# Mutating a nanobody against a cytoplasmic protein from Pseudomonadota

The target, a cytoplasmic protein from Pseudomonadota: MNPDILEKLVTMKMPFGKHAGRALADLPGNYLAWFAREGFPKSELGQLLELMHTLDHNGLRGLLAPIQKAHGMTSRLREND

The starting nanobody, numbered sequentially rather than by an antibody scheme: DVQLVESGGGLVHPGGSLRLSCAASGRTSSIKVTGWFRQAPGKDREFVAAILLIVDFSYYADSVQGRFTISRDNDKNSVYLQMNSLKPEDTAVYYCAANLSHALTTSEGGYDYWGRGTQVTVSS

Co-folded model of the target and the binder:
């Protein structure tokens, strides 16, 4: 099966910082916006954070819902909002 | 009912540049992702770059990040791969691929439509 970059947003966990251990798709929008202002890391993680920010900024988090459902996941951010 | 035609390949010296084009025809408004893959002789086809068209987000393989840029024209019928600082390791047939879903994937099996490829040769 072919790994989808959108799927990585759902499955990969933030490896450091205030939100370490959370799926990238569950990171708060203001946290992602901080990276957009300060610069994304030069790495695969950085590219994924930039994608997550881009989806969030454009109101397109919904593209992830089928993937989250397929992995049996519920967004913690959505529950807190 | 999507057709993809690559162009812009050729022979170039190390350190040189090439710009590949992927011209789409048919149901072009249905294309959501366009990607580039390459295959060197005797090797598996590998991911190079892709663009998620709804937000113009570009994703790159580690081996080309910083040297290659994927982009599109305003009418969304063509996608480009600007290749700078070319190395002999970049020698391959380059293929354009497209999805009608928003699946942004590094796997060749995840793409619906493919072009015939264009040869890029970087000779020292």
């Amino acid at each position: 099966m072919n790994p989808d970059i959108l799927e990585k947003l759902v499955t990969m966990k933030m490896p450091f910082g205030k939100h370490a251990g959370r799926a990238l798709a569950d990171l708060p929008g203001n946290y992602l916006a901080w990276f957009a202002r300060e610069g994304f890391p030069k790495s695969e993680l950085g590219q994924l954070l930039e994608l997550m920010h881009t989806l969030d900024h454009n109101g397109l988090r919904g593209l992830l819902a089928p993937i989250q459902k397929a992995h049996g996941m519920t967004s913690r951010l959505r529950e807190n909002d | 009912d999507v057709q993809l035609v690559e162009s812009g390949g050729g022979l170039v010296h190390p350190g040189g540049s090439l710009r590949l084009s992927c011209a789409a025809s048919g149901r072009t408004s249905s294309i959501k992702v366009t990607g580039w893959f390459r295959q060197a002789p005797g090797k598996d086809r590998e991911f190079v770059a892709a663009i998620l068209l709804i937000v113009d987000f570009s994703y790159y393989a580690d081996s080309v990040q910083g040297r290659f840029t994927i982009s599109r024209d305003n009418d969304k019928n063509s996608v480009y791969l600007q290749m700078n600082s070319l190395k002999p390791e970049d020698t391959a047939v380059y293929y354009c691929a497209a999805n009608l879903s928003h699946a942004l994937t590094t796997s060749e099996g995840g793409y619906d439509y493919w072009g015939r490829g264009t040869q890029v040769t970087v000779s020292s």

All structures and binding outcomes here were predicted, and none was measured.

## Trial 1: valine 55 to serine, tyrosine 59 to lysine, alanine 103 to glutamine

These mutations gave a far poorer predicted binder than the parent, meaning the best design so far. In the binder's CDR2 loop, Val55 had rested against target Thr54 and Asn58, while Tyr59 had packed against target Ile5 and Gln47 and hydrogen-bonded to Glu44. Binder Ala103 had no stable partner. The variant could not be placed reliably, leaving its contacts unknown.

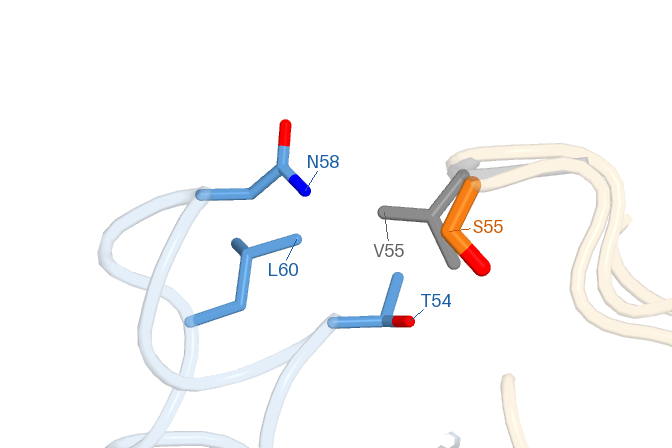
Valine 55 to serine, overlaid on the parent's pose near target Thr54 and Asn58, with the old side chain gray, the new orange and the target blue. These views use one predicted model apiece and draw its polar contacts as dashes; the text counts only contacts that most of the models share.

## Trial 2: serine 58 to alanine, leucine 104 to proline, serine 107 to glutamate

This variant was predicted to bind worse, and its position was uncertain. Binder Ser58 had grazed target Gln47, and in CDR3, Ser107 had hydrogen-bonded to target Asn2. Binder Leu104 had held target Ile5 through packing and a hydrogen bond between backbones. Proline constrains the backbone and lacks an amide hydrogen, which may have disrupted that pairing.

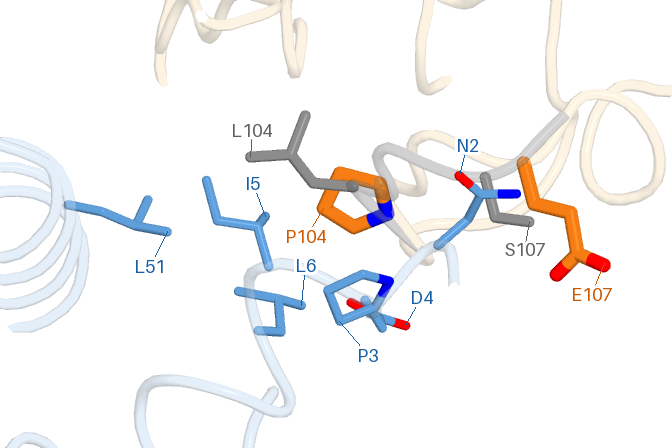
Leucine 104 to proline and serine 107 to glutamate, near target Asn2 and Ile5.

## Trial 3: tyrosine 59 to lysine

With this mutation alone, predicted recognition deteriorated sharply, and no dependable pose emerged. Lysine might have paired with target Glu44, but it probably could not replace the ring's packing against Ile5 and Gln47. This change could have sufficed to explain trial 1.

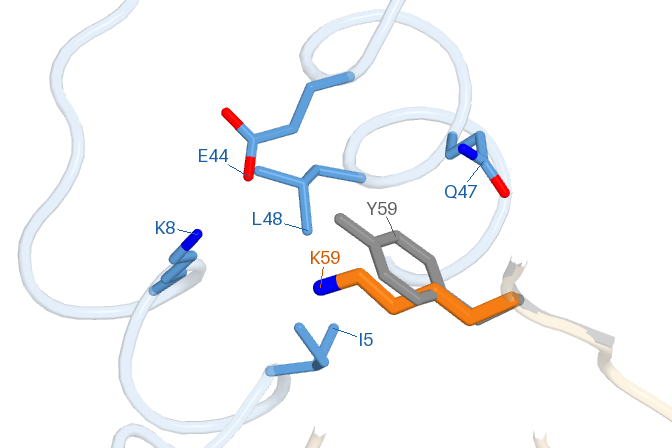
Tyrosine 59 to lysine, overlaid near target Ile5, Glu44 and Gln47.

## Trial 4: alanine 103 to valine, leucine 104 to isoleucine

This variant was expected to bind about as tightly as the parent, which was retained. Binder Ile104 preserved the packing and backbone bond with target Ile5, suggesting that a similar hydrophobic residue fitted. Binder Val103 gained contact with target Asp4, while binder Thr106 lost its packing against Ile5.

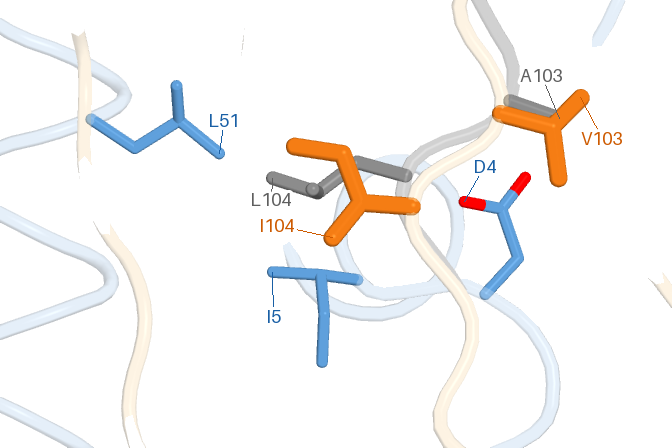
Alanine 103 to valine and leucine 104 to isoleucine, near target Asp4 and Ile5.

## Trial 5: phenylalanine 57 to glutamine, alanine 103 to lysine, threonine 105 to histidine

The prediction marked this nanobody as a worse binder, without settling its placement. Binder Phe57 had lain against target Glu50 and Leu51, whereas Ala103 and Thr105 had made little contact. Losing the aromatic surface was a plausible cause, though it was not isolated.

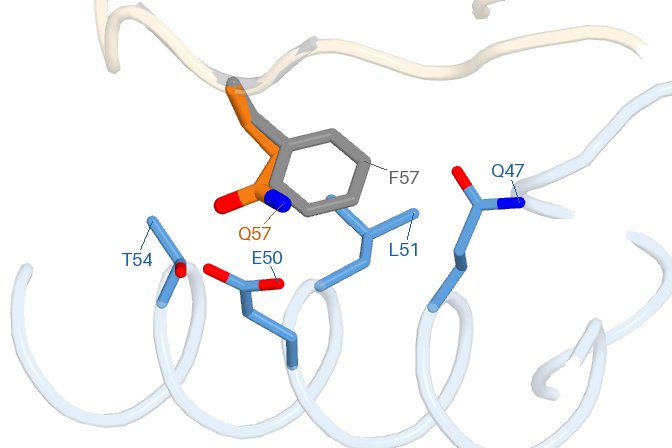
Phenylalanine 57 to glutamine, overlaid near target Glu50 and Leu51.

## Trial 6: tyrosine 59 to arginine, leucine 104 to tyrosine, glycine 110 to arginine

The modelled interface was worse than the parent's, and its geometry was unclear. Binder Tyr59 and Leu104 had both leaned on target Ile5, while Gly110 had no lasting contact. Added charge and bulk may have suited that nonpolar spot poorly.

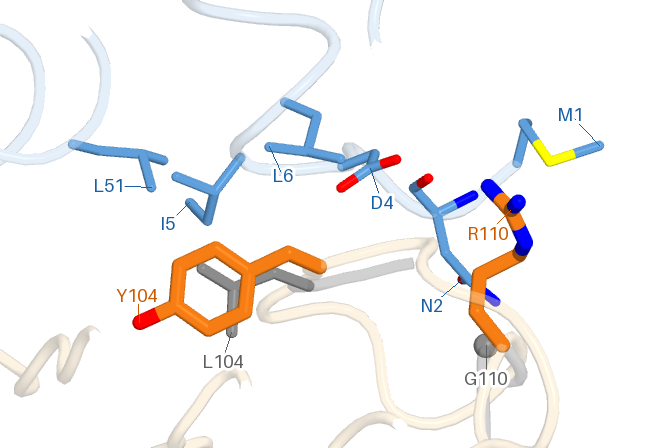
Leucine 104 to tyrosine and glycine 110 to arginine, overlaid near target Asp4, Ile5 and Leu51.

## Trial 7: tyrosine 59 to tryptophan

This mutation yielded a poorer predicted binder with no trustworthy pose. Aromatic character alone seemed insufficient here. Tryptophan is larger than tyrosine and lacks its hydroxyl, the likely partner of target Glu44.

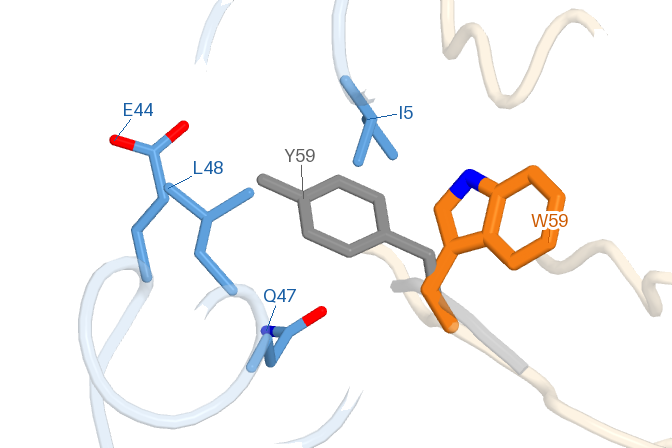
Tyrosine 59 to tryptophan, near target Ile5, Glu44 and Gln47.

## Trial 8: leucine 104 to asparagine, threonine 106 to histidine

This variant bound worse in the prediction, and its contacts remained unresolved. Both original binder residues had packed against target Ile5, whose hydrocarbon side chain probably offered little to the polar replacements.

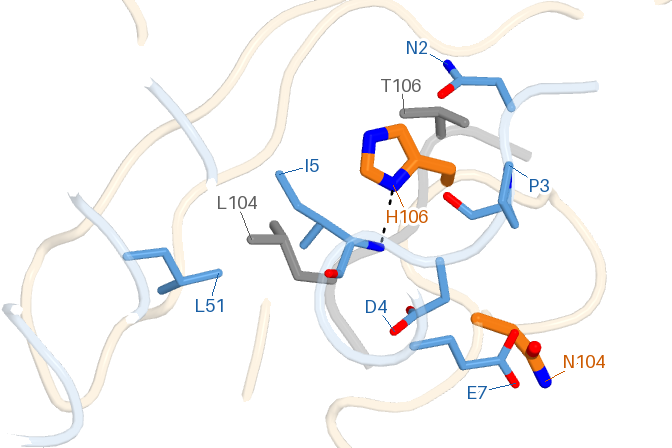
Leucine 104 to asparagine and threonine 106 to histidine, near target Ile5.

## Trial 9: aspartate 56 to asparagine

Once this mutation was made, predicted recognition improved, and the variant became the parent. Neither residue at this CDR2 position touched the target consistently, so contacts did not explain the gain. Removing a negative charge may have eased repulsion from acidic target residues such as Glu50.

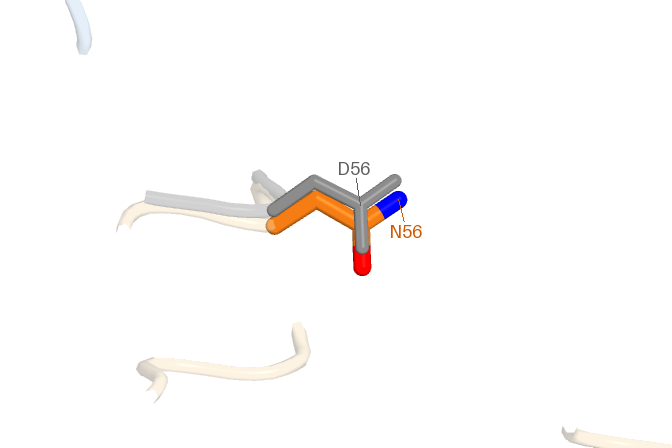
Aspartate 56 to asparagine, with no target residue close enough to draw.

## Trial 10: leucine 104 to arginine

This variant was expected to bind far more weakly than the new parent. Binder Leu104 had packed against target Ile5, with its backbone bonded to Asp4 and Ile5. Arginine gave no credible pose despite the nearby acidic Asp4, suggesting that nonpolar fit mattered more than charge pairing.

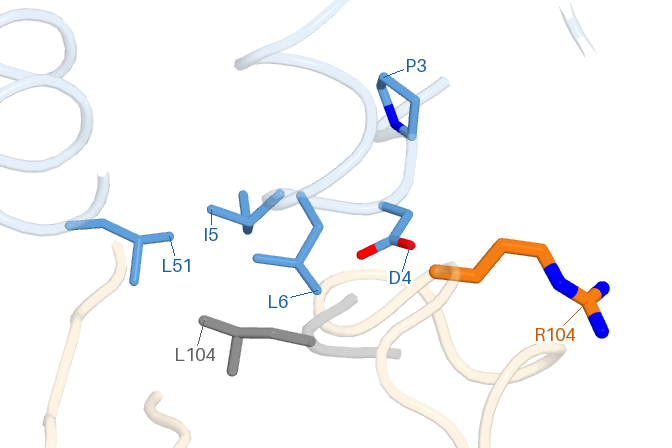
Leucine 104 to arginine, overlaid near target Asp4, Ile5 and Leu51.

## Trial 11: tyrosine 59 to phenylalanine, histidine 102 to methionine, threonine 105 to tryptophan

These mutations made predicted binding worse and left the pose in doubt. Binder Tyr59 had contacted target Ile5 and Gln47, His102 had met target Leu63, and Thr105 had skimmed target Asn2 through Ile5. The missing hydroxyl or the bulky tryptophan could have contributed, but the effects were inseparable.

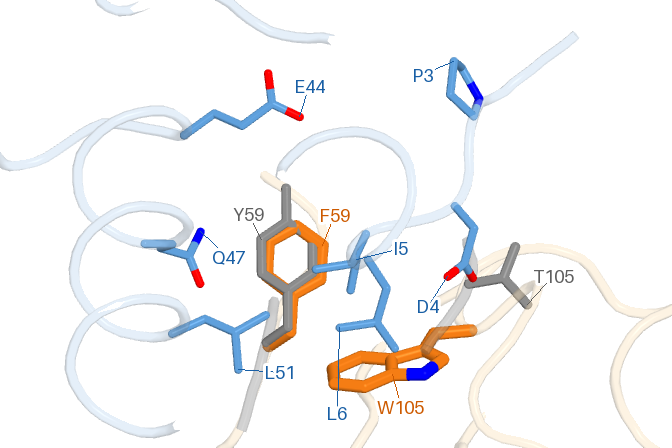
Tyrosine 59 to phenylalanine and threonine 105 to tryptophan, near target Ile5, Glu44 and Gln47.

## Trial 12: lysine 32 to glutamate, histidine 102 to leucine, alanine 103 to leucine

The computed interface was better, and all three mutations were carried forward. Binder Leu102 kept the contact with target Leu63, perhaps as a better hydrophobic match. Position 103 still only brushed target Asp4, and position 32 in CDR1 remained without a steady partner.

Elsewhere, framework Gln65 gained packing against target Gln47, while binder Ile54 loosened from target Leu60 and Leu104 lost its backbone bond to target Asp4. No single mutation could be credited.

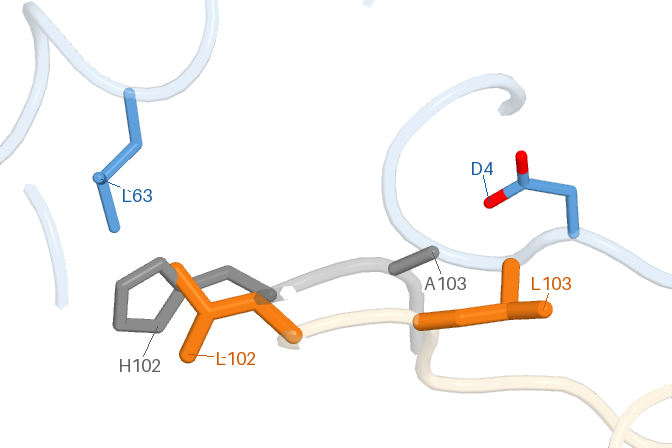
Histidine 102 to leucine and alanine 103 to leucine, near target Leu63 and Asp4.

## Trial 13: glycine 109 to glutamate

This mutation produced a poorer predicted binder than the updated parent. Neither residue at this CDR3 position engaged the target steadily, so the contacts offered no explanation.

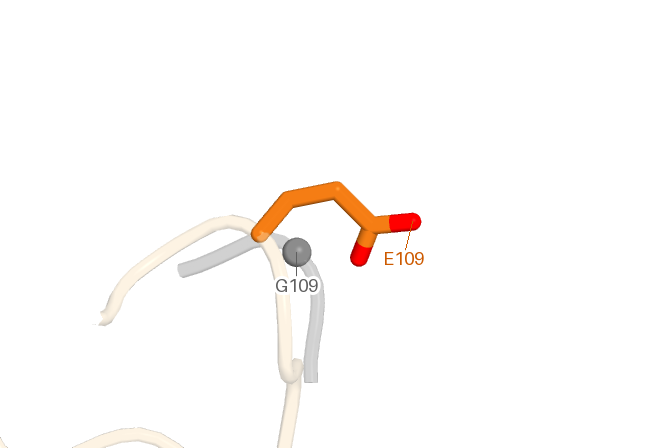
Glycine 109 to glutamate, with no target residue close enough to draw.

## Trial 14: leucine 52 to tryptophan, phenylalanine 57 to glutamine, threonine 106 to valine

This variant was predicted to bind far worse and could not be positioned with confidence. It lacked the Phe57 ring that had covered target Glu50 and Leu51. Binder Leu52 had lightly touched Leu51, where tryptophan may have caused crowding. Binder Thr106 had packed against target Ile5 and shared a backbone bond with Pro3, so any of the mutations could have mattered.

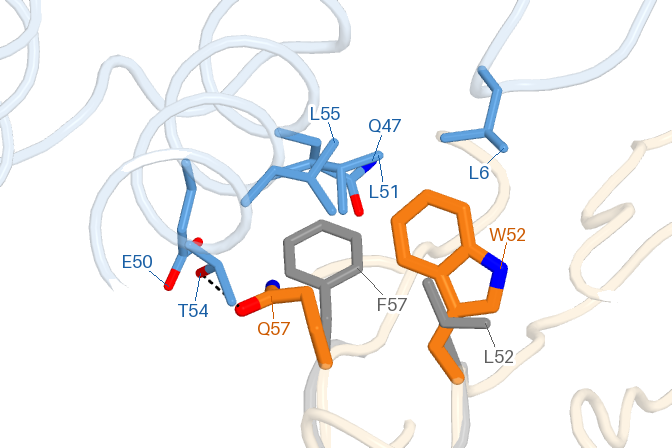
Leucine 52 to tryptophan and phenylalanine 57 to glutamine, near target Glu50 and Leu51.

## Trial 15: isoleucine 54 to leucine, threonine 106 to tyrosine, serine 107 to leucine

With these mutations, modelled recognition fell steeply, and no clear arrangement emerged. Binder Ile54 had only grazed target Leu60, but Thr106 and Ser107 had sat against target Ile5 and Pro3, respectively. Larger side chains may not have fitted there.

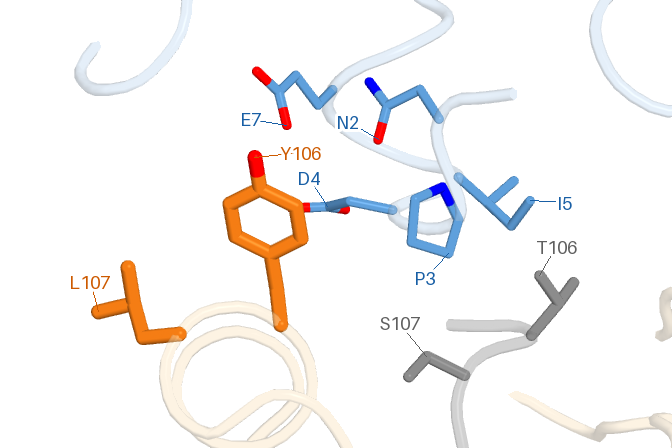
Threonine 106 to tyrosine and serine 107 to leucine, overlaid near target Pro3 and Ile5.

## Trial 16: phenylalanine 57 to tyrosine, glycine 109 to glutamate

This variant was expected to bind more tightly, and it became the parent. Binder Tyr57 retained the packing against target Glu50 and Leu51 and added a hydrogen bond to the Gln47 backbone. Binder Glu109 merely brushed target Met1. Because glutamate alone had hurt the same parent in trial 13, tyrosine probably supplied the gain.

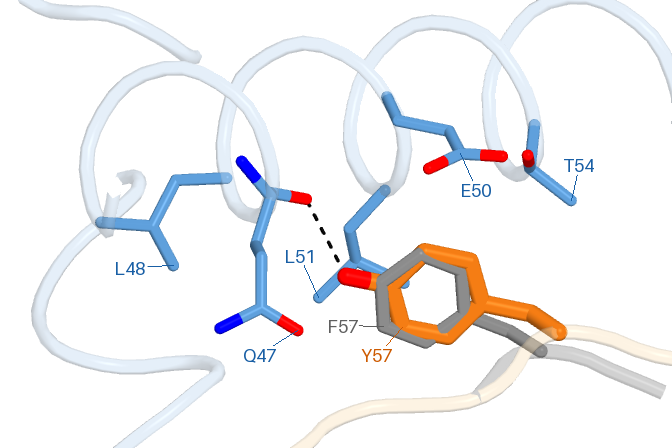
Phenylalanine 57 to tyrosine, near target Gln47, Glu50 and Leu51.

## Trial 17: tyrosine 57 to glutamate, leucine 104 to threonine, serine 107 to leucine

These mutations made the nanobody a far worse predicted binder, with uncertain contacts. Glutamate removed the Tyr57 ring and may have repelled target Glu50. Threonine offered less nonpolar surface where Leu104 had met target Ile5 and Leu51, and leucine added bulk where Ser107 had met target Met1.

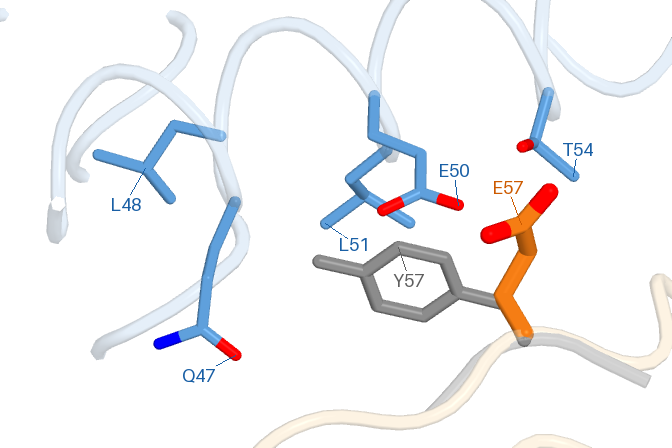
Tyrosine 57 to glutamate, overlaid near target Gln47, Glu50 and Leu51.

## Trial 18: tyrosine 57 to methionine

The modelled interface was far worse than the parent's. Binder Met57 packed against target Leu51 and Thr54 but lost the Glu50 contact and the bond to the Gln47 backbone. Binder Gln65 gained a hydrogen bond to target Gln47, while Tyr59 lost its bond to target Glu44. A flexible hydrophobic chain apparently could not replace the ring.

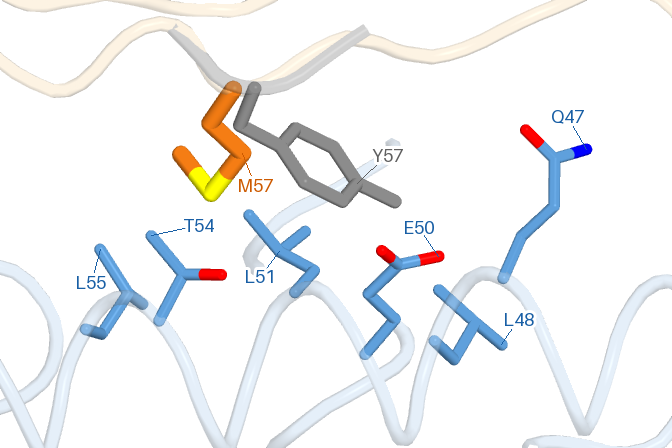
Tyrosine 57 to methionine, near target Gln47, Leu51 and Thr54.

## The final design

The best design came from trial 16: DVQLVESGGGLVHPGGSLRLSCAASGRTSSIEVTGWFRQAPGKDREFVAAILLIVNYSYYADSVQGRFTISRDNDKNSVYLQMNSLKPEDTAVYYCAANLSLLLTTSEEGYDYWGRGTQVTVSS

It carried lysine 32 to glutamate, aspartate 56 to asparagine, phenylalanine 57 to tyrosine, histidine 102 to leucine, alanine 103 to leucine and glycine 109 to glutamate. It was predicted to bind far better than the start, with a confidently modelled interface.

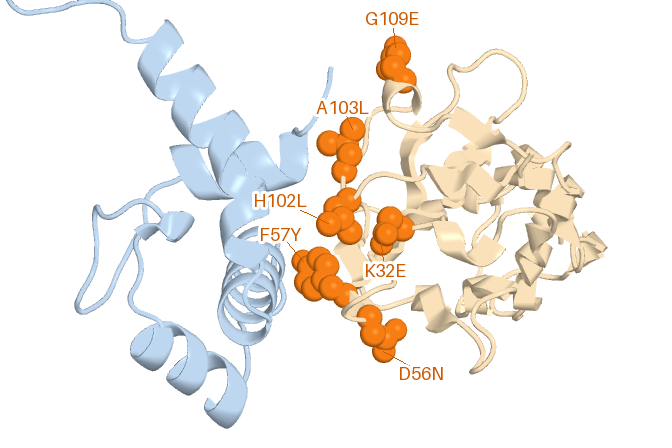
The final complex, with the target pale blue, the binder pale orange and mutated side chains as orange spheres.

## What this target wanted from a binder

In CDR2, the predictions favored tyrosines at 57 and 59, which combined ring packing with hydrogen bonds along the target helix bearing Glu44, Gln47 and Leu51. Binder Val55, Tyr60 and Gln65 added supporting contacts, and neutral asparagine was preferred to aspartate at 56.

In CDR3, they favored leucine or isoleucine at 104 against target Ile5. Binder Leu102 and Leu103 met target Leu63 and Pro3, though neither was tested alone. Small, polar Thr105, Thr106 and Ser107 lined the target's N-terminus, with the threonines hydrogen-bonding to Asp4.

The clearest things to avoid were methionine at 57, lysine or tryptophan at 59, and arginine at 104. Combined mutations also argued, less firmly, against glutamine or glutamate at 57, proline or polar residues at 104, and bulk at 105 through 107.